The starting design was an antibody Fv against a HicB family protein from Peptoniphilus.

Target sequence: MKLLKYKNLSGSYTFDSRDNVYIGKILGIEGFFSFFGDTEEEAIQDFREACKCYLEYSEPSVKD

Starting design: VH: EVQLVQSGAEVKKPGSSVKVSCKASGGTFRDLTISWVRQAPGQGLEWMGVINTYYGKINYAQKFQGRVTITADESTSTAYMELSSLRSEDTAVYYCARFDDDSGDKDSWGQGTLVTVSS VL: NFMLTQPHSVSESPGKTVTISCTRSSGKIRHFPVQWYQQRPGSAPTTVIYEYFRRASGVPDRFSGSIDSSSNSASLTISGLKTEDEADYYCQSWDLSESAIVFGGGTKLTVL

This is the structural model for those sequences.
């Protein structure tokens, strides 16, 4: 398990050898929000995109 | 391995309420997140709400807000769903189910409880 | 709020491969874990795939899950189709609102 940070968000990910995918989730939030990639670099980039999406969606002014 | 066993079928009149029970065994009740899902005859699955038994936190689907009450009794390891102001379109099989993203192999569904609403 | 859209029915012959799609109407599907359930007539649903790709315990490896970010969809693929696979299949994912769950409309798989 490896840890990532983006702004005030954290994520963890592992490699799933059965499906050959790096898969992870954003930590410390209510609900489930994931990221993944075929390579470690792709998963890390997807983590940043997931964080951007989560923050954009959770901001009240954005949702209005 | 958690097993969910539900109460038996019920026949109800319009305007009444029904309370379905879901007893958990084979695990720790405080570790469970119990959802309620219904299925009308020939129709798909419809989520009604969830209780997190550790924190006692409850969320209801907007469609059922105001008519559904979800509770839990830790001493008997039992969750409950009560639906009020019953109408004929509430005729359905009601399931309790456990959804757990971190250990998906432990998802389990109760056997279902048929609730029939007829005049 | 969002919807998960599935085809109403699919059919295929034994031994062949079938794919059932599940399209998310808003929010990126790649960030909201997708599960797949099998329901045979008269029975409760059972999990076949969780977290997009992972098979539940006891599920044969001819069941697989995938996603396509460009169409914002997930797919369940069943290869080596058997008559026992005839069932209704539902995808499920989460809303951004607190632990809300959404099911797809379901797909009836007929094995002919």

Residues are numbered sequentially along each chain, not by an antibody scheme. All structures and changes in binding were predicted by computer, and none was measured in the lab.

In the starting model, CDR-L1 lay against the target strand running from S34 to F36. Light R30 and H31 both reached target D46, while light F32, P33, W94 and L96 gathered around target F32 and F33. Light Y52, F53 and I67 covered target F36. Further out, salt bridges joined heavy K57 to target E30, heavy D102 to target K25, and light R54 to target D16.

## Step 1: light R30Y

The replacement light R30Y was made in CDR-L1, and the predicted outcome was a large decline in binding. The arginine had formed a salt bridge with target D46, lain against target F36 and hydrogen-bonded to its backbone. The variant could not be placed reliably, but tyrosine lacks a positive charge, so losing the salt bridge was a plausible cause.

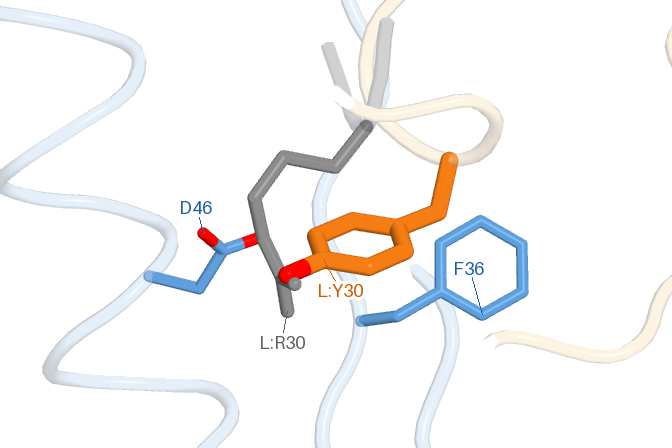
Light R30Y near target F36 and D46, with the old side chain in gray, the new one in orange and target residues in blue. These views use one predicted model apiece and draw its polar contacts as dashes; a bond that most other predictions lack is treated as absent in the text.

## Step 2: light R30E

With light R30E in place, predicted binding was weaker than for the running best, still the starting design. No dependable pose emerged. Glutamate would put a negative charge where arginine had paired with target D46, probably exchanging attraction for repulsion.

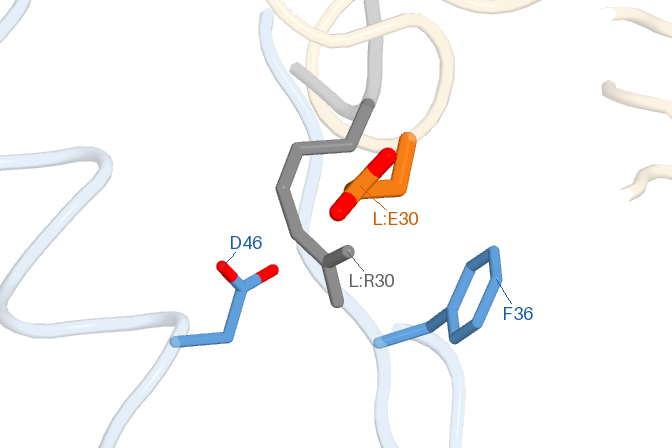
Light R30E beside target F36 and D46.

## Step 3: heavy D102L, light K28N/H31W/R54K

The variant with heavy D102L and light K28N/H31W/R54K was computed to be a far weaker binder than the running best. Heavy D102 and light R54 had made salt bridges to target K25 and D16, light H31 had nestled against target F33, E49 and A50, and light K28 had grazed target C53. Leucine could not keep the bridge to target K25, but with the pose uncertain and the replacements combined, none could be singled out.

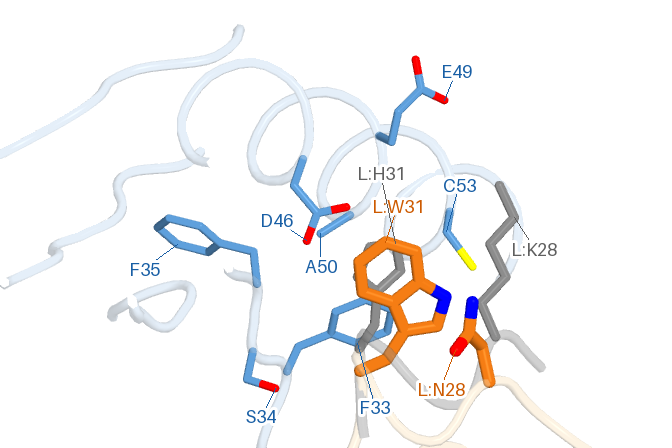
Light H31W and K28N with target F33, D46, E49, A50 and C53.

## Step 4: light S26D

Light S26D was introduced in CDR-L1, and predicted binding was essentially unchanged. Serine had made no lasting contact, and aspartate only brushed target Y57, as suited a position on the rim of the interface. The replacement was not kept.

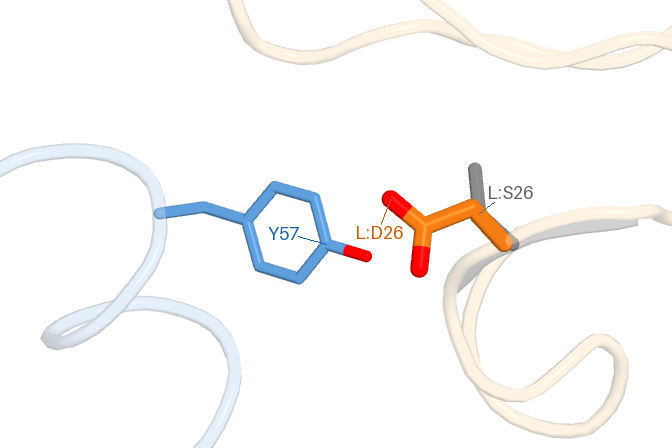
Light S26D near target Y57.

## Step 5: light R30V/F32V/E51F/F53Y

With light R30V/F32V/E51F/F53Y, modelled binding was far weaker than for the running best. Light F32 had rested on target F33, light F53 on target D19, V21 and F36, and light E51 had just reached target I23. The new contacts could not be established. Removing light R30 and its bridge to target D46 had already proved costly, though the other replacements may have contributed.

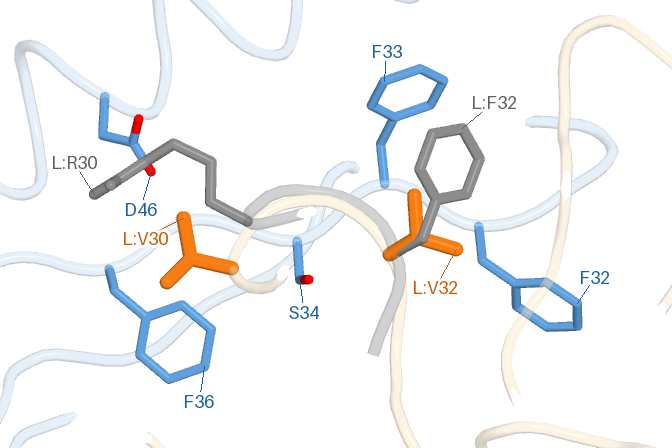
Light R30V and F32V with target F32, F33, S34, F36 and D46.

## Step 6: light F32N

The light F32N variant, set against the running best, was predicted to be a weaker binder. The original CDR-L1 ring had packed against target F33. The variant gave no trustworthy pose, but a small polar amide would probably cover that aromatic surface poorly.

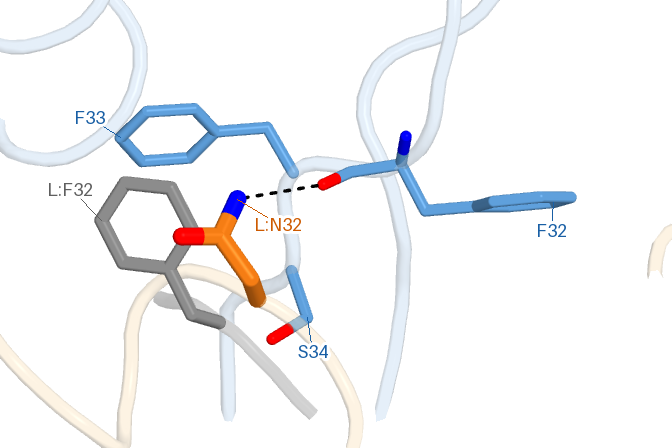
Light F32N beside target F32, F33 and S34.

## Step 7: heavy D101Y

Heavy D101Y was made in CDR-H3, and the computed outcome for binding was an improvement. Aspartate had touched target F32, and tyrosine kept that contact while reaching target K25. An aromatic ring probably suited the phenylalanine and the lysine's long side chain better than a short carboxylate did. Nearby, light E51 settled against target I23, while light R30 and Y52 lost hydrogen bonds to target S34. This variant became the running best.

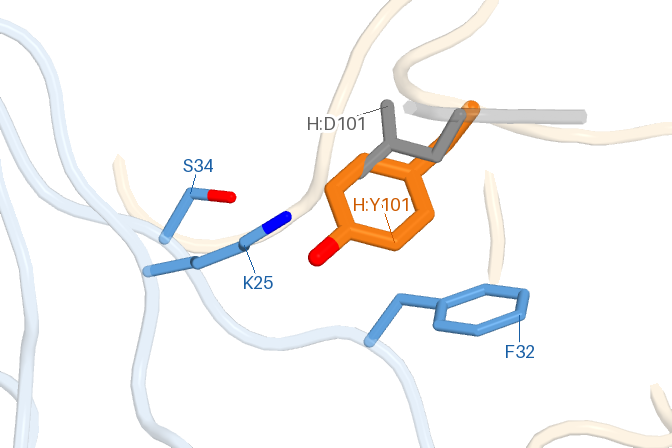
Heavy D101Y with target K25, F32 and S34.

## Step 8: light S97V

With light S97V in CDR-L3, binding was predicted to be weaker than for the new running best. Serine had no stable partner, whereas valine packed against target Y57. Elsewhere, light Y52 lost touch with target I23. That loss may have outweighed the gain, though the contacts did not settle it.

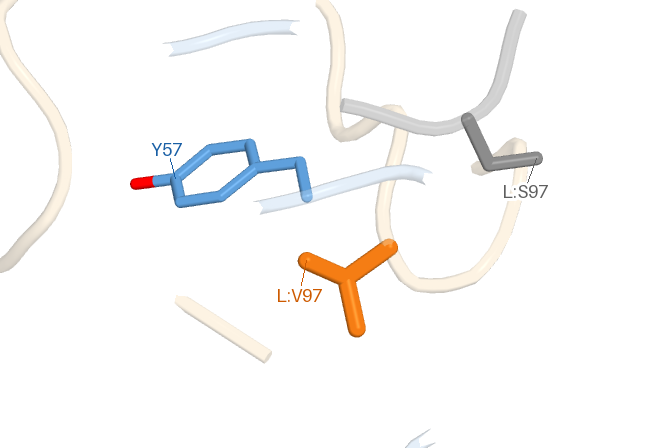
Light S97V near target Y57, with the old binder laid onto the new pose.

## Step 9: light F53Y

The light F53Y variant was modelled as a far weaker binder than the running best. In CDR-L2, phenylalanine had touched target D19, V21, I23 and F36. Tyrosine hydrogen-bonded to target D16 but left V21 and F36. Light E51 and Y52 also traded packing on target I23 for polar contacts, and light R30 lost its bond to the target F36 backbone. In this setting, the new polar contacts apparently did not repay the losses.

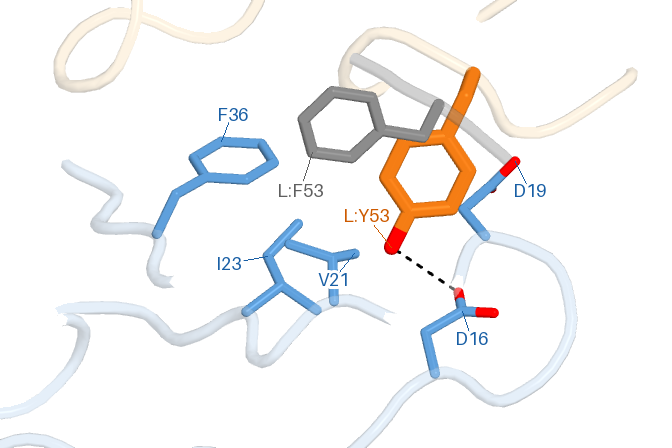
Light F53Y among target D16, D19, V21, I23 and F36.

## Step 10: light F32I

The replacement light F32I brought a decline in predicted binding. Isoleucine still touched target F33, but its neighbours light H31 and P33 lost their packing on target F33 and S34, respectively. Gains elsewhere, including a salt bridge from light R55 to target D19, did not compensate. Together with step 6, this suggested that the flat ring helped seat CDR-L1.

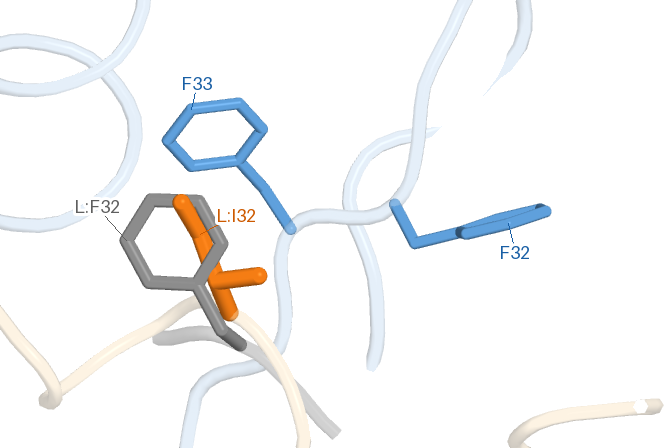
Light F32I beside target F32 and F33.

## Step 11: heavy T53L, light H31W/Y52F/S97V

With heavy T53L and light H31W/Y52F/S97V in place, predicted binding was stronger than for the running best. Light W31 kept histidine's contacts, including the hydrogen bond to target D46, and added packing on target C53 and further bonding to target S34. Light F52 held target F36 but released I23 and S34, light V97 met target Y57, and heavy L53 found no steady partner. The pose shifted, bringing heavy Y55 onto target I29 and E30 with a hydrogen bond to the G28 backbone.

The larger indole plausibly filled its site better, but no replacement could take sole credit. Light H31W had been part of a losing set in step 3, and light S97V had lost alone. All four replacements were carried forward.

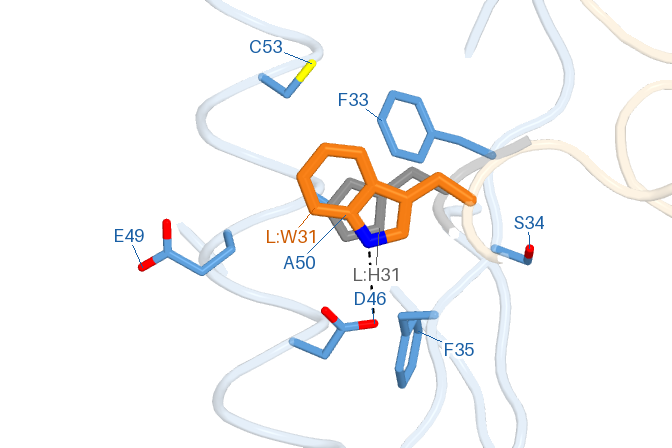
Light H31W with target F33, S34, D46, E49, A50 and C53.

## Step 12: heavy I58T/S103D, light F53I/L96F

The variant with heavy I58T/S103D and light F53I/L96F was predicted to bind about as well as the running best. Light F96 kept target F33, Y54 and Y57 but lost C53, and light I53 moved from target F36 toward D16 and R18. Both heavy positions had little or no contact before or after. Gains and losses may have cancelled, and the set was not kept.

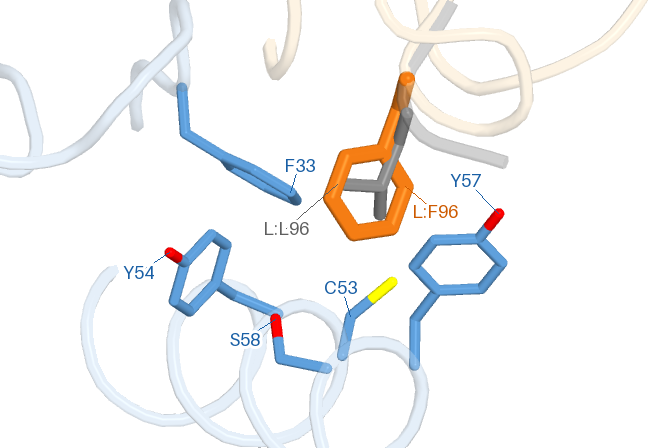
Light L96F with target F33, C53, Y54 and Y57.

## Step 13: light F53Y

Light F53Y was made again, now on the step 11 design, and computed binding hardly changed. Tyrosine again left target F36 for D16 while keeping I23, but the surrounding contacts held. The contrast with step 9 suggested that its cost depended on the neighbours and the pose. The running best kept phenylalanine.

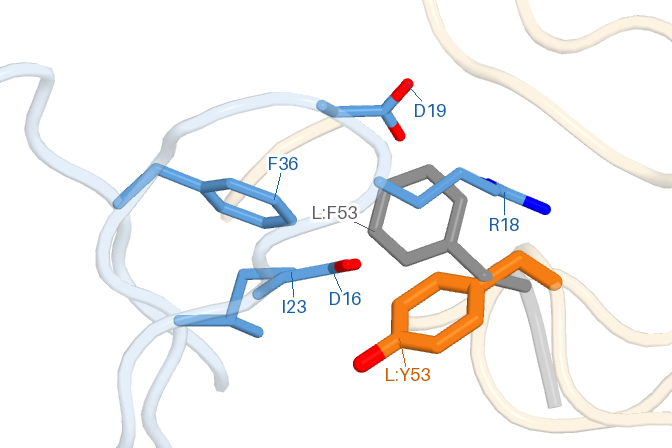
Light F53Y near target D16, R18, D19, I23 and F36.

## Step 14: light W31S

With light W31S, expected binding was far weaker than for the running best. Tryptophan had spanned target F33 and the helix residues E49, A50 and C53. The variant could not be positioned with confidence, probably because serine was much too small to fill that space.

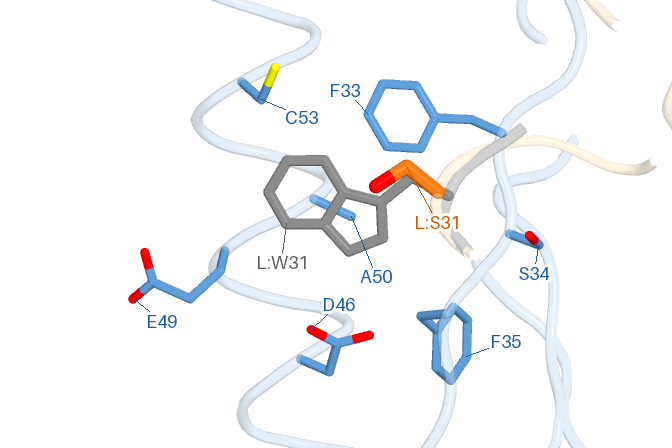
Light W31S laid onto the earlier design's pose, with target F33, D46, E49, A50 and C53.

## Step 15: heavy N52Y/D102K, light E51L/L96V

Set against the running best, the variant with heavy N52Y/D102K and light E51L/L96V was a far weaker predicted binder. Light L51 touched target F32 but gave up glutamate's salt bridge to target K25. Heavy K102 put a positive charge near that same lysine and lost the bond to the target G28 backbone. The shorter light V96 no longer reached target C53 or Y57, and heavy Y52 lost a faint contact with target E30. Both charge and packing may have mattered.

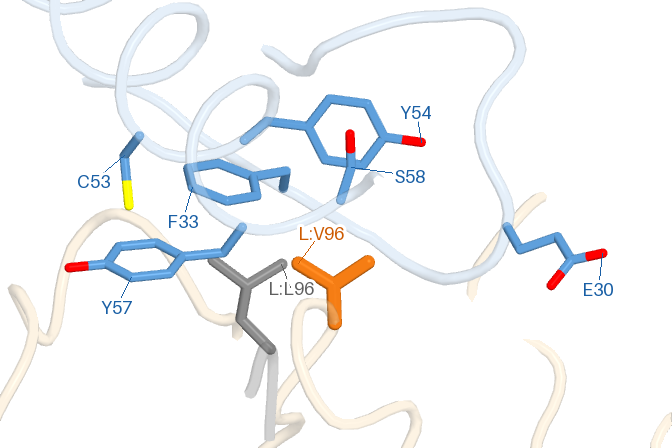
Light L96V with target F33, C53, Y54 and Y57.

## Step 16: heavy D100N/Y101N, light W31F/R54E

Heavy D100N/Y101N and light W31F/R54E were made together, and modelled binding declined steeply. Light F31, lacking a ring NH, lost the hydrogen bond to target D46, and it also missed target C53. Heavy N101 kept target F32 but not E30 or G31. Heavy position 100 and light position 54 had little contact either way, so the shrunken aromatic sites were the likelier causes, though neither was isolated.

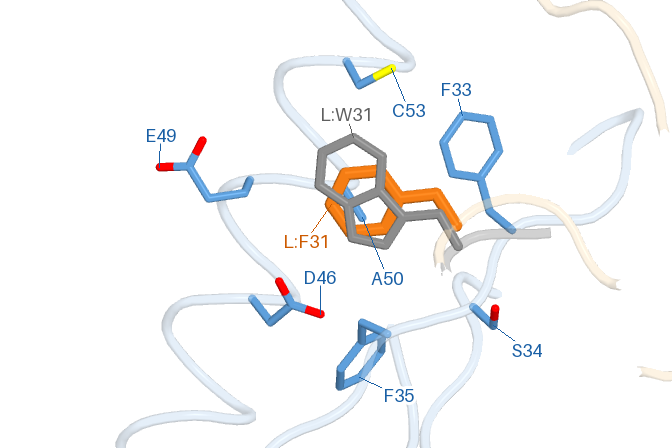
Light W31F with target F33, S34, D46, E49, A50 and C53.

## Step 17: light L96K

With light L96K in CDR-L3, computed binding was weaker than for the running best. Leucine had sat among target F33, C53, Y54 and Y57, of which lysine retained only Y57. Heavy Y55, Y101 and D102 also lost contacts. A charged side chain seemed ill suited to this largely nonpolar patch.

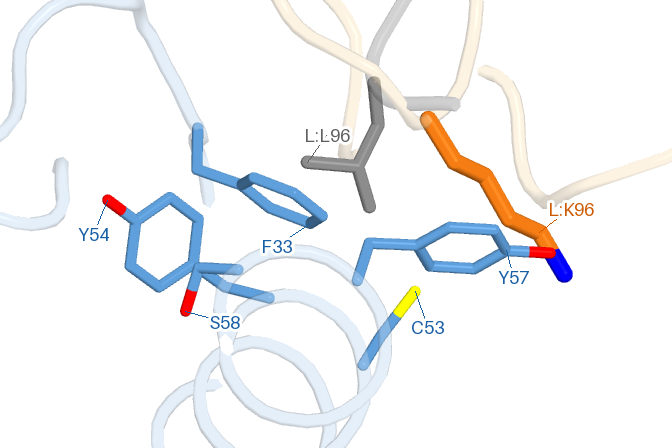
Light L96K beside target F33, C53, Y54 and Y57.

## Step 18: heavy Y101F, light R30F/W31H/L96M

The variant with heavy Y101F and light R30F/W31H/L96M was predicted to be a far weaker binder than the running best. The old side chains had covered target E30 through F33, F36 and the helical surface from D46 to Y57. No reliable pose showed what remained. Losing light R30 fitted earlier declines, but its share could not be separated.

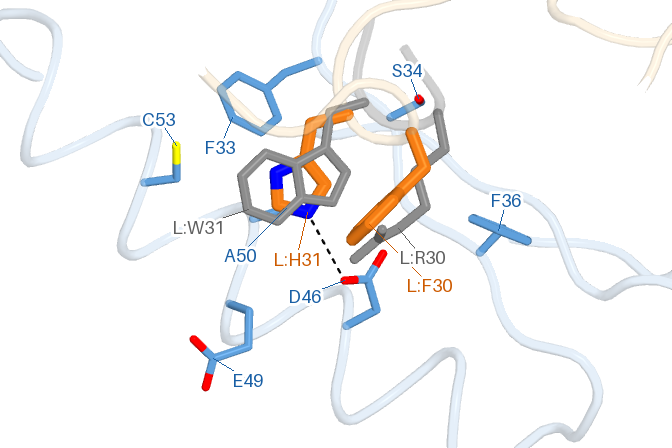
Light W31H and R30F with target F33, F36, D46, E49 and C53.

## The overall best

The best design came from step 11 and carried heavy T53L/D101Y and light H31W/Y52F/S97V. It was predicted to bind far better than the start, with a confidently modelled interface.

Final design: VH: EVQLVQSGAEVKKPGSSVKVSCKASGGTFRDLTISWVRQAPGQGLEWMGVINLYYGKINYAQKFQGRVTITADESTSTAYMELSSLRSEDTAVYYCARFDYDSGDKDSWGQGTLVTVSS VL: NFMLTQPHSVSESPGKTVTISCTRSSGKIRWFPVQWYQQRPGSAPTTVIYEFFRRASGVPDRFSGSIDSSSNSASLTISGLKTEDEADYYCQSWDLVESAIVFGGGTKLTVL

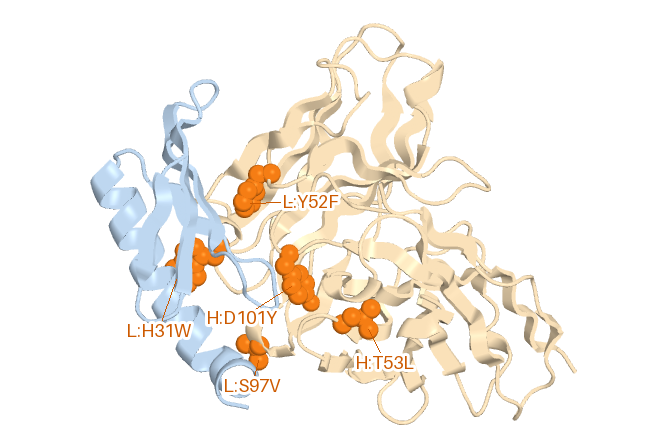
The whole final complex, with the target in pale blue, the binder in pale orange and side chains that differ from the start as orange spheres.

## What the target wanted

The predictions favored an interface centred on CDR-L1: arginine at light 30 to pair with target D46, tryptophan at light 31 to fill the space between target F33 and the helix while donating a hydrogen bond, and phenylalanine at light 32 against target F33. Around that core, they favored tyrosine at heavy 101 over target F32, a sizeable nonpolar residue at light 96 by target Y54 and Y57, and nonpolar cover for target I23 and F36 from light 52 and 53. Support for acidic residues at light 51 and heavy 102, near target K25, came only from combined replacements.

The predictions disfavored replacing light R30, shrinking light 31, removing the ring at light 32 and putting lysine at light 96. Light F53Y and S97V fared differently in different company, so an added contact alone was no assurance of better predicted binding.